# Nanobody edits at the interface with Rickettsia RelE

The target is RelE from Rickettsia, the cytotoxic translational repressor of a toxin-antitoxin system.

Target sequence: MKEIILEKRIIKILDRYPENHQRKIKNKILALINNSVTNGSKLLVGYHDFYRCDIGEYRIIYCFNETTIYVILVGKGNDSEGYKLLKNIF

Starting nanobody, numbered sequentially along the chain: EVQLVESGGGVVQPGGSLRLSCAASGSTSGIDDMYWYRQAAGIERELIATITRGGGTNYVDSVKGRFTISRDNSENTMYLQMNSLRAEDTGLYYCAAWVLIRVVLKVYWGQGTLVTVSS

In silico complex, binder last:
Amino acid sequence: MKEIILEKRIIKILDRYPENHQRKIKNKILALINNSVTNGSKLLVGYHDFYRCDIGEYRIIYCFNETTIYVILVGKGNDSEGYKLLKNIF
Amino acid sequence: EVQLVESGGGVVQPGGSLRLSCAASGSTSGIDDMYWYRQAAGIERELIATITRGGGTNYVDSVKGRFTISRDNSENTMYLQMNSLRAEDTGLYYCAAWVLIRVVLKVYWGQGTLVTVSS
């Protein structure tokens, strides 16, 4: 069973969303334990080893190894907003 | 660190009831959302119920009206009341929780408790 780690910046991002959306996002992230490349997961264009999955209007950017899933970014499904935030991290 | 331990599984007849418990120990002050999952043989683990720190609940359709999730934050224990049990409810039942540890949110799993519904 893989660990999942959400760092403080992800927690702060989630806190801005309505509580029912936070729950849906957390549930989607938790589902990655069963299959880290789930139905609908895609390798993020322009980046090696990063995956994207979606839940409603939200995108979740993550990576993983044999033991751990790392949530890198959560954002609304606006490609430019998510891409801009990803550039700031890397 | 947090440990989650399930109990209350057993063998019951169809139409019967069971109450599962998930006791948390360790650094329990950071416990956030909690979950019940189940896994039947040969099938992926299925989320069946969610309860938030504030008590908001959500269920999958297959258990709505039959199962009730609850939590006692003072005892750091989550419960699943299972009524009107059916053969298809047979499986290994796991609890899980998001837990805030210092500045990160991590998920923890229990070991599972077996529920068998057979006539």

The structures and binding effects described here come from a structure prediction model, so they are presumably sensible estimates, but none has been measured.

## N58F

The first candidate replaces Asn58 in the binder's CDR2, which rests against target Arg23, with phenylalanine. Relative to the starting design, the predicted effect is positive, and this candidate becomes the incumbent, the design on which further edits are made and judged. Phe58 keeps the same partner, and its flat ring probably offers the long arginine side chain a broader packing surface.

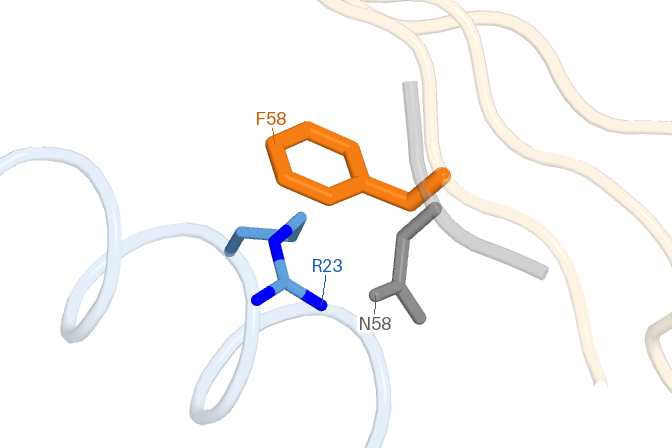
N58F beside target Arg23, with the old side chain gray, the new one orange and the target blue. These views use one predicted model apiece and draw its polar contacts as dashes; the text counts only contacts that most of the models share.

## W98D

Trp98 in CDR3 touches target Ile4, Leu6, Lys26, Ile29 and Leu30, and this edit turns it into aspartate. The predicted effect is strongly negative. No reliable pose emerges, plausibly because a small, charged side chain cannot cover this largely hydrophobic patch and is costly to bury there.

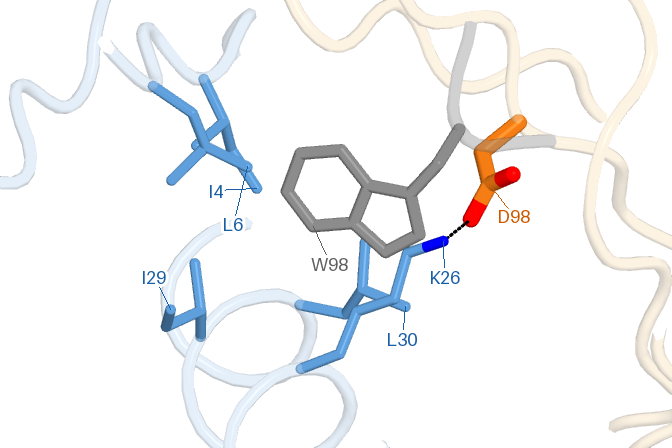
W98D with target Ile4, Leu6, Lys26, Ile29 and Leu30.

## D33Q

In CDR1, glutamine takes the place of Asp33, which forms a salt bridge with target Lys26. The edit is predicted to be roughly neutral and is not kept. Gln33 gives up the bridge but lies against target Arg23 and hydrogen-bonds to Asn27, which may compensate for the loss.

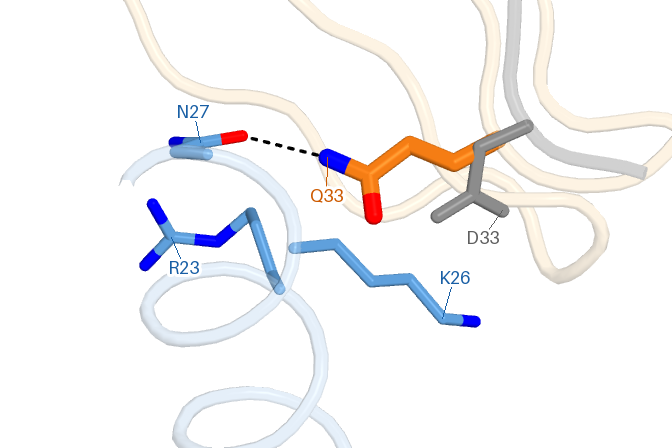
D33Q with target Arg23, Lys26 and Asn27.

## D33E

Glutamate lengthens the binder's Asp33, the partner of target Lys26, by one methylene group while preserving its charge. Here the prediction is negative, so aspartate stays. Glu33 still bridges to Lys26, leaving the decline unexplained by contacts, although a more flexible side chain may cost more to hold in place.

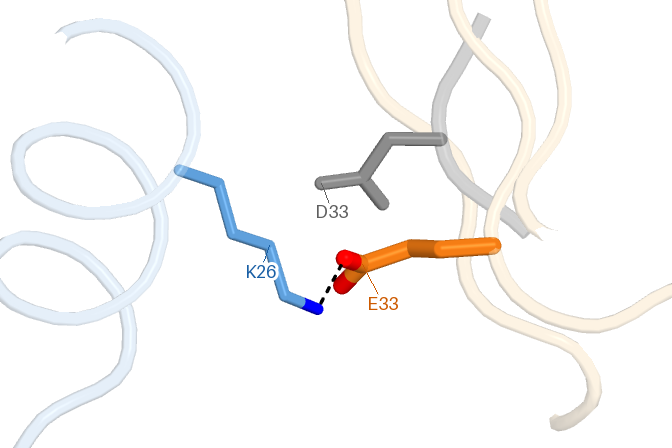
D33E beside target Lys26.

## W98M

This candidate puts methionine in place of the binder's Trp98, which spans the target patch from Ile4 and Leu6 to Lys26, Ile29 and Leu30. Its predicted effect is negative, and the incumbent stands.

Met98 reaches only Lys26 and Leu30. Elsewhere, binder Thr52 gains a hydrogen bond to target Glu19, while binder Glu44 and Val104 lose touch with target Asn34 and Glu7, respectively. Hydrophobicity alone seems insufficient, since a slender chain does not span the target's strand and helix as the broad indole ring does.

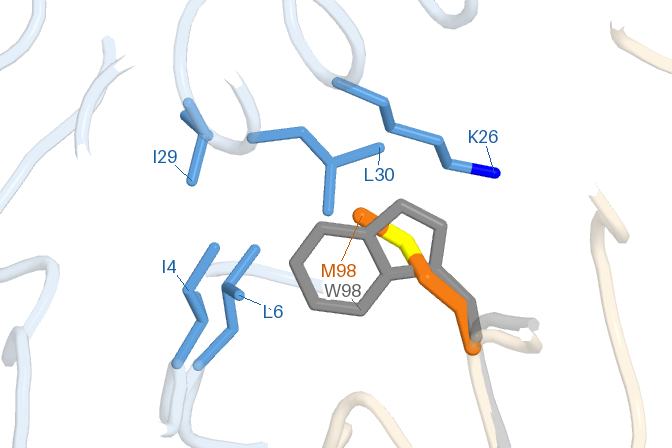
W98M with target Ile4, Leu6, Lys26, Ile29 and Leu30.

## D33A

Alanine removes the carboxylate through which binder Asp33 pairs with target Lys26. A large negative effect is predicted, and the nanobody cannot be placed with confidence. Because uncharged glutamine is tolerated, the likely problem is losing the salt bridge with no polar contact to replace it.

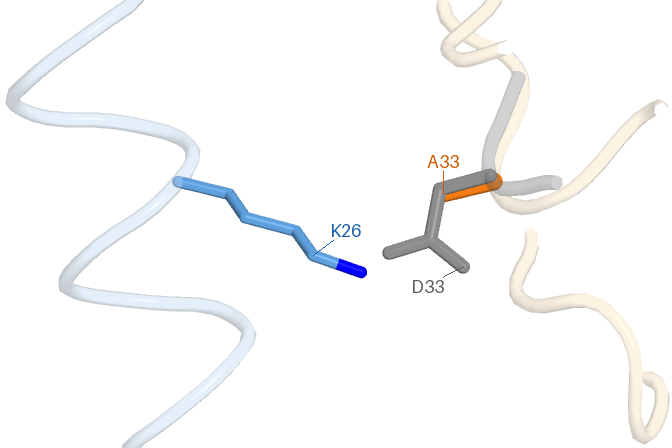
D33A beside target Lys26.

## T52Y

Thr52 in CDR2, which only grazes target Glu19, becomes tyrosine. The predicted effect is negative, and threonine is retained. Tyr52 settles against target Arg23 while binder Phe58 loses its contact there, suggesting that the two rings compete for one arginine.

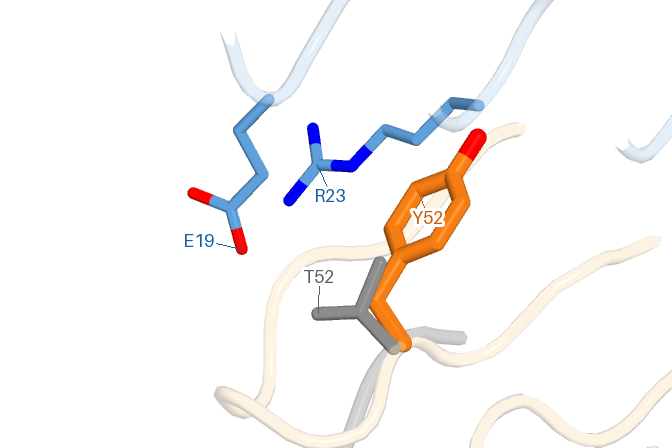
T52Y with target Glu19 and Arg23.

## Y35W

Tyr35 in CDR1 lies against target Leu30, and this candidate enlarges it to tryptophan. The prediction is sharply negative. With no dependable pose there are no new contacts to inspect, but the double ring may be too bulky for the space beside the target helix.

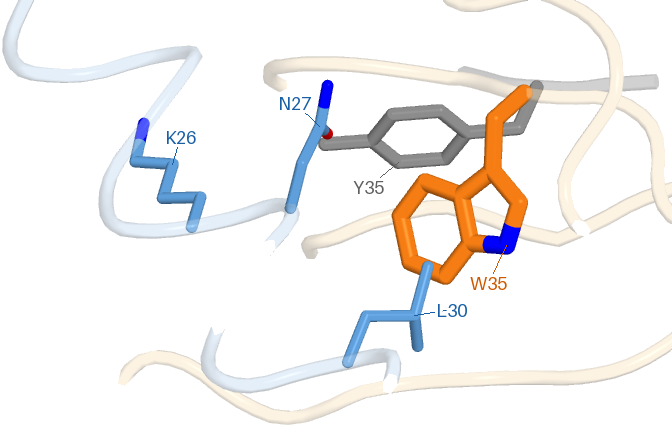
Y35W with target Lys26, Asn27 and Leu30.

## Y35E

The same binder tyrosine, the neighbor of target Leu30, changes to glutamate. This edit also has a strongly negative predicted effect and leaves the pose uncertain. A carboxylate probably pays a high price for shedding water next to a hydrophobic leucine.

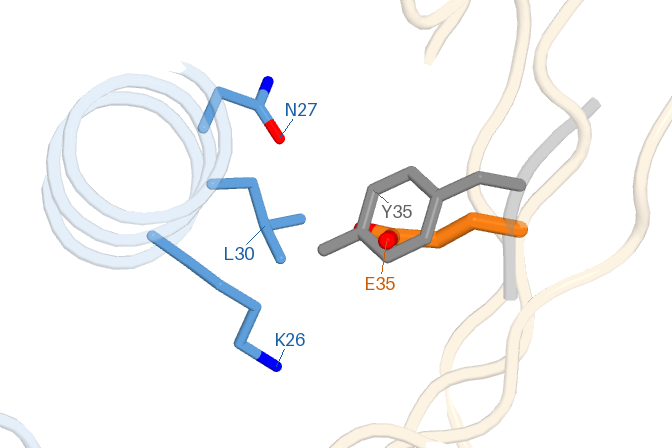
Y35E with target Lys26, Asn27 and Leu30.

## L105I

Leu105 in CDR3 contacts target Leu6 and Ile11 and shares a backbone hydrogen bond with Leu6. Exchanging it for isoleucine has an essentially neutral predicted effect, so leucine remains. Ile105 preserves all these interactions, although binder Trp98 loses target Ile4 and binder Val104 loses target Glu7. Either isomer appears adequate, perhaps because the hydrogen bond uses main-chain atoms and both supply similar nonpolar bulk.

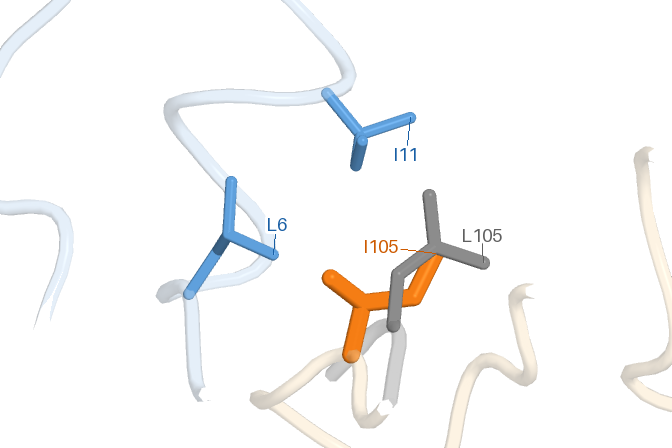
L105I with target Leu6 and Ile11.

## Y35T

Threonine replaces the ring of binder Tyr35, which contacts target Leu30, with a short, branched side chain. The predicted effect is positive, and Y35T joins N58F in the incumbent.

Thr35 only brushes target Asn27 and Leu30. The new contacts arise in CDR2, where Thr50 hydrogen-bonds to target Asn27, and Thr52 both packs against and hydrogen-bonds to target Glu19. Removing bulk may let the neighboring loop sit better against the helix.

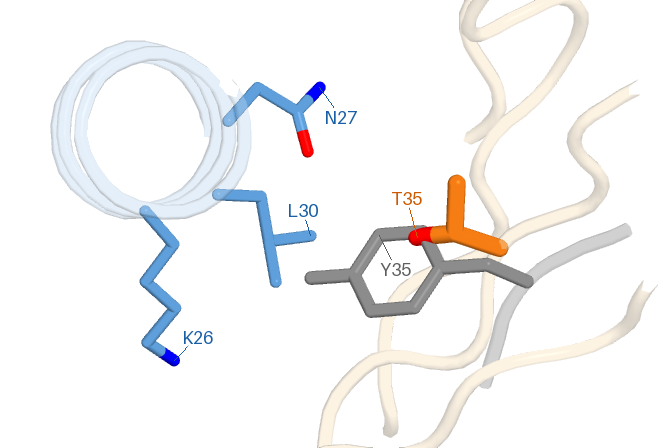
Y35T with target Lys26, Asn27 and Leu30.

## F58R

Binder Phe58, which leans on target Arg23, is edited to arginine. The result is a strongly negative prediction with no trustworthy pose. Repulsion between two positive side chains, together with the loss of the aromatic surface, is a reasonable explanation.

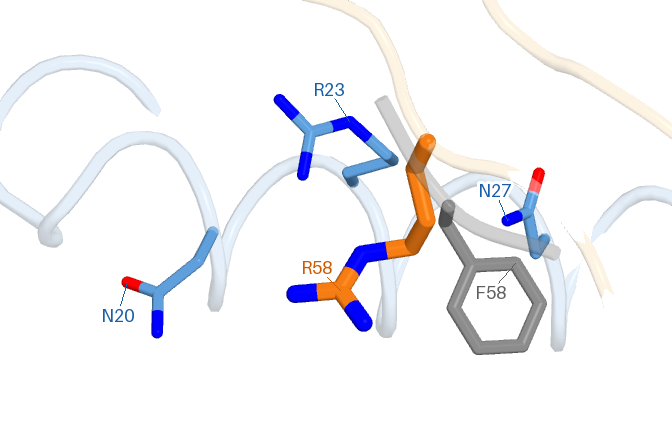
F58R with target Asn20, Arg23 and Asn27.

## F58D

Aspartate at binder position 58 brings the opposite charge to the spot where phenylalanine meets target Arg23. Its predicted effect is negative, though less so than that of arginine, and Phe58 stays. Asp58 touches Arg23 but forms no salt bridge, so a complementary charge apparently does not repay the lost ring.

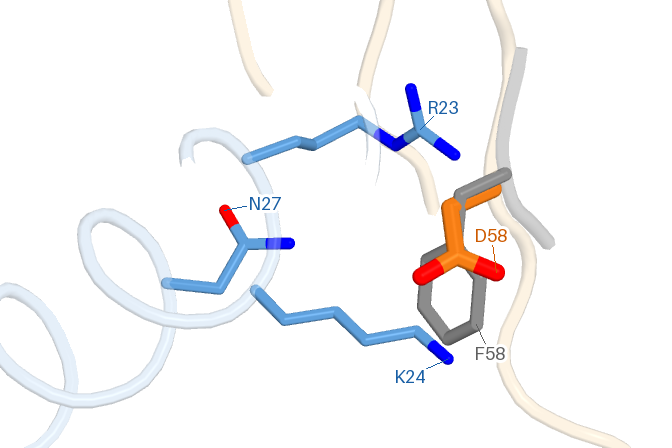
F58D with target Arg23, Lys24 and Asn27.

## G30S

Gly30 in CDR1, which has no persistent contact with the target, becomes serine. A positive effect is predicted, and the incumbent now carries G30S as well. Ser30 makes no lasting contact either, and binder Glu44 loses its contact with target Asn34, so the interface does not explain the gain. Serine might restrict the loop's flexibility, but that is conjecture.

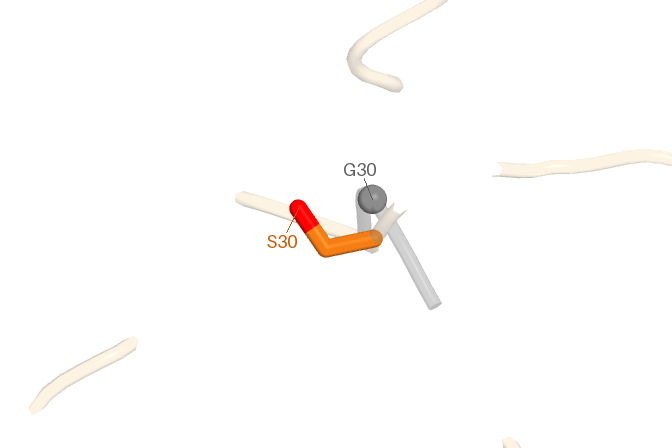
G30S, with no target residue near enough to be drawn.

## W98M alongside Y35T and G30S

Methionine again replaces binder Trp98, now in an incumbent containing Thr35 and Ser30, where the tryptophan still covers target Ile4, Leu6, Lys26, Ile29 and Leu30. This time the predicted effect is strongly negative, and no convincing pose is found. The indole may matter more once Tyr35 no longer shares the packing against Leu30, although a role for G30S cannot be excluded.

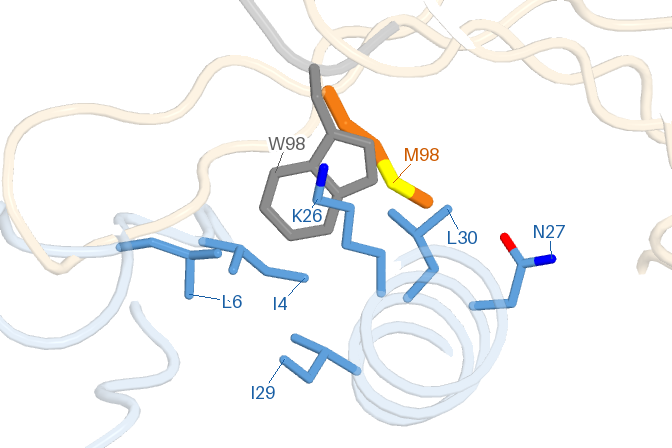
W98M laid onto the earlier design's pose, with target Ile4, Leu6, Lys26, Asn27, Ile29 and Leu30.

## D32E

Asp32 in CDR1, which like Asp33 forms a salt bridge with target Lys26, is extended to glutamate. Despite the conserved charge, the prediction is strongly negative and the placement of the nanobody is unreliable. Together with D33E, this suggests that the pairing around Lys26 is sensitive to side-chain length.

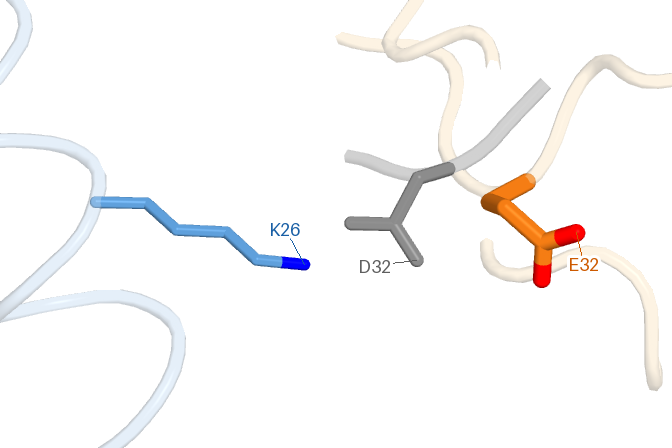
D32E beside target Lys26.

## T35L

Leucine replaces binder Thr35, which makes only glancing contact with target Asn27 and Leu30. The predicted effect is close to neutral, and the incumbent keeps threonine. Leu35 packs against Leu30, while binder Asp33 loses its packing against target Lys26, and the two changes may offset each other.

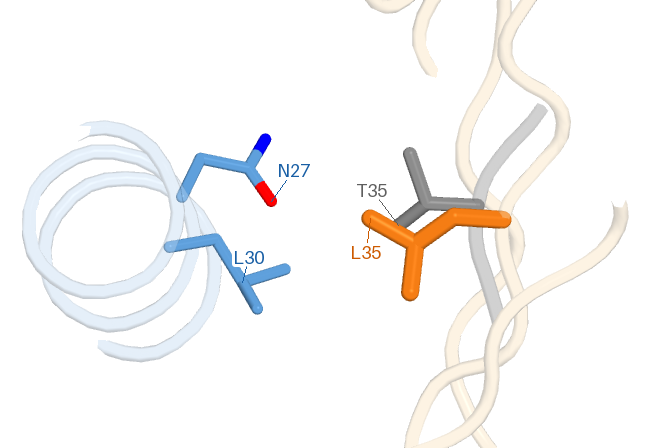
T35L with target Asn27 and Leu30.

## G30S, Y35T and N58F together

The best design of the series carries G30S, Y35T and N58F. Their combined predicted effect relative to the starting nanobody is strongly positive, although the modelled interface is only moderately confident.

Final sequence: EVQLVESGGGVVQPGGSLRLSCAASGSTSSIDDMTWYRQAAGIERELIATITRGGGTFYVDSVKGRFTISRDNSENTMYLQMNSLRAEDTGLYYCAAWVLIRVVLKVYWGQGTLVTVSS

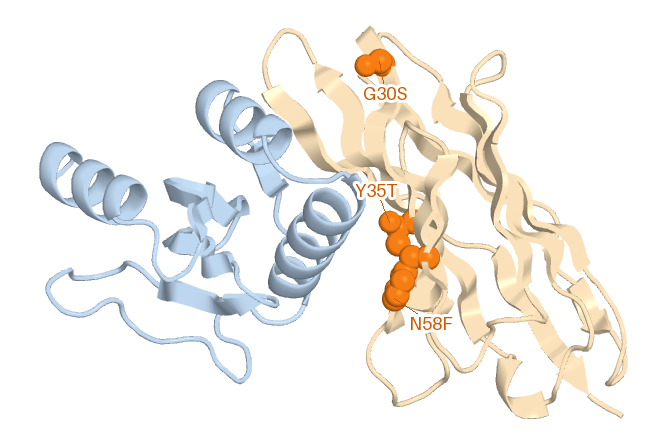
The final complex, with the target pale blue, the binder pale orange and the side chains changed by G30S, Y35T and N58F as orange spheres.

## What RelE wants from a binder

The predictions favor broad hydrophobic cover where the target's strand (Ile4, Leu6) meets its helix (Ile29, Leu30). Binder Trp98 supplies it, and neither methionine nor aspartate substitutes. Binder position 105 accepts leucine or isoleucine while its backbone pairs with target Leu6. The binder's Tyr37, Val104, Val107 and Trp109 extend the modelled packing, though their preferences are untested.

Along the helix, target Lys26 is best served by short acidic side chains at binder positions 32 and 33, with glutamine a comparable alternative at 33. Target Arg23 favors an aromatic ring at binder position 58. A modest, uncharged residue, threonine or leucine, suits binder position 35, and with threonine there, binder Thr50 and Thr52 hydrogen-bond to target Asn27 and Glu19. Serine is preferred to glycine at binder position 30, for reasons that remain unclear.

On the binder, the predictions argue against glutamate at 32 or 33, alanine at 33, a bulky ring or an acid at 35, either charge at 58, and a tyrosine at 52 that may compete with Phe58.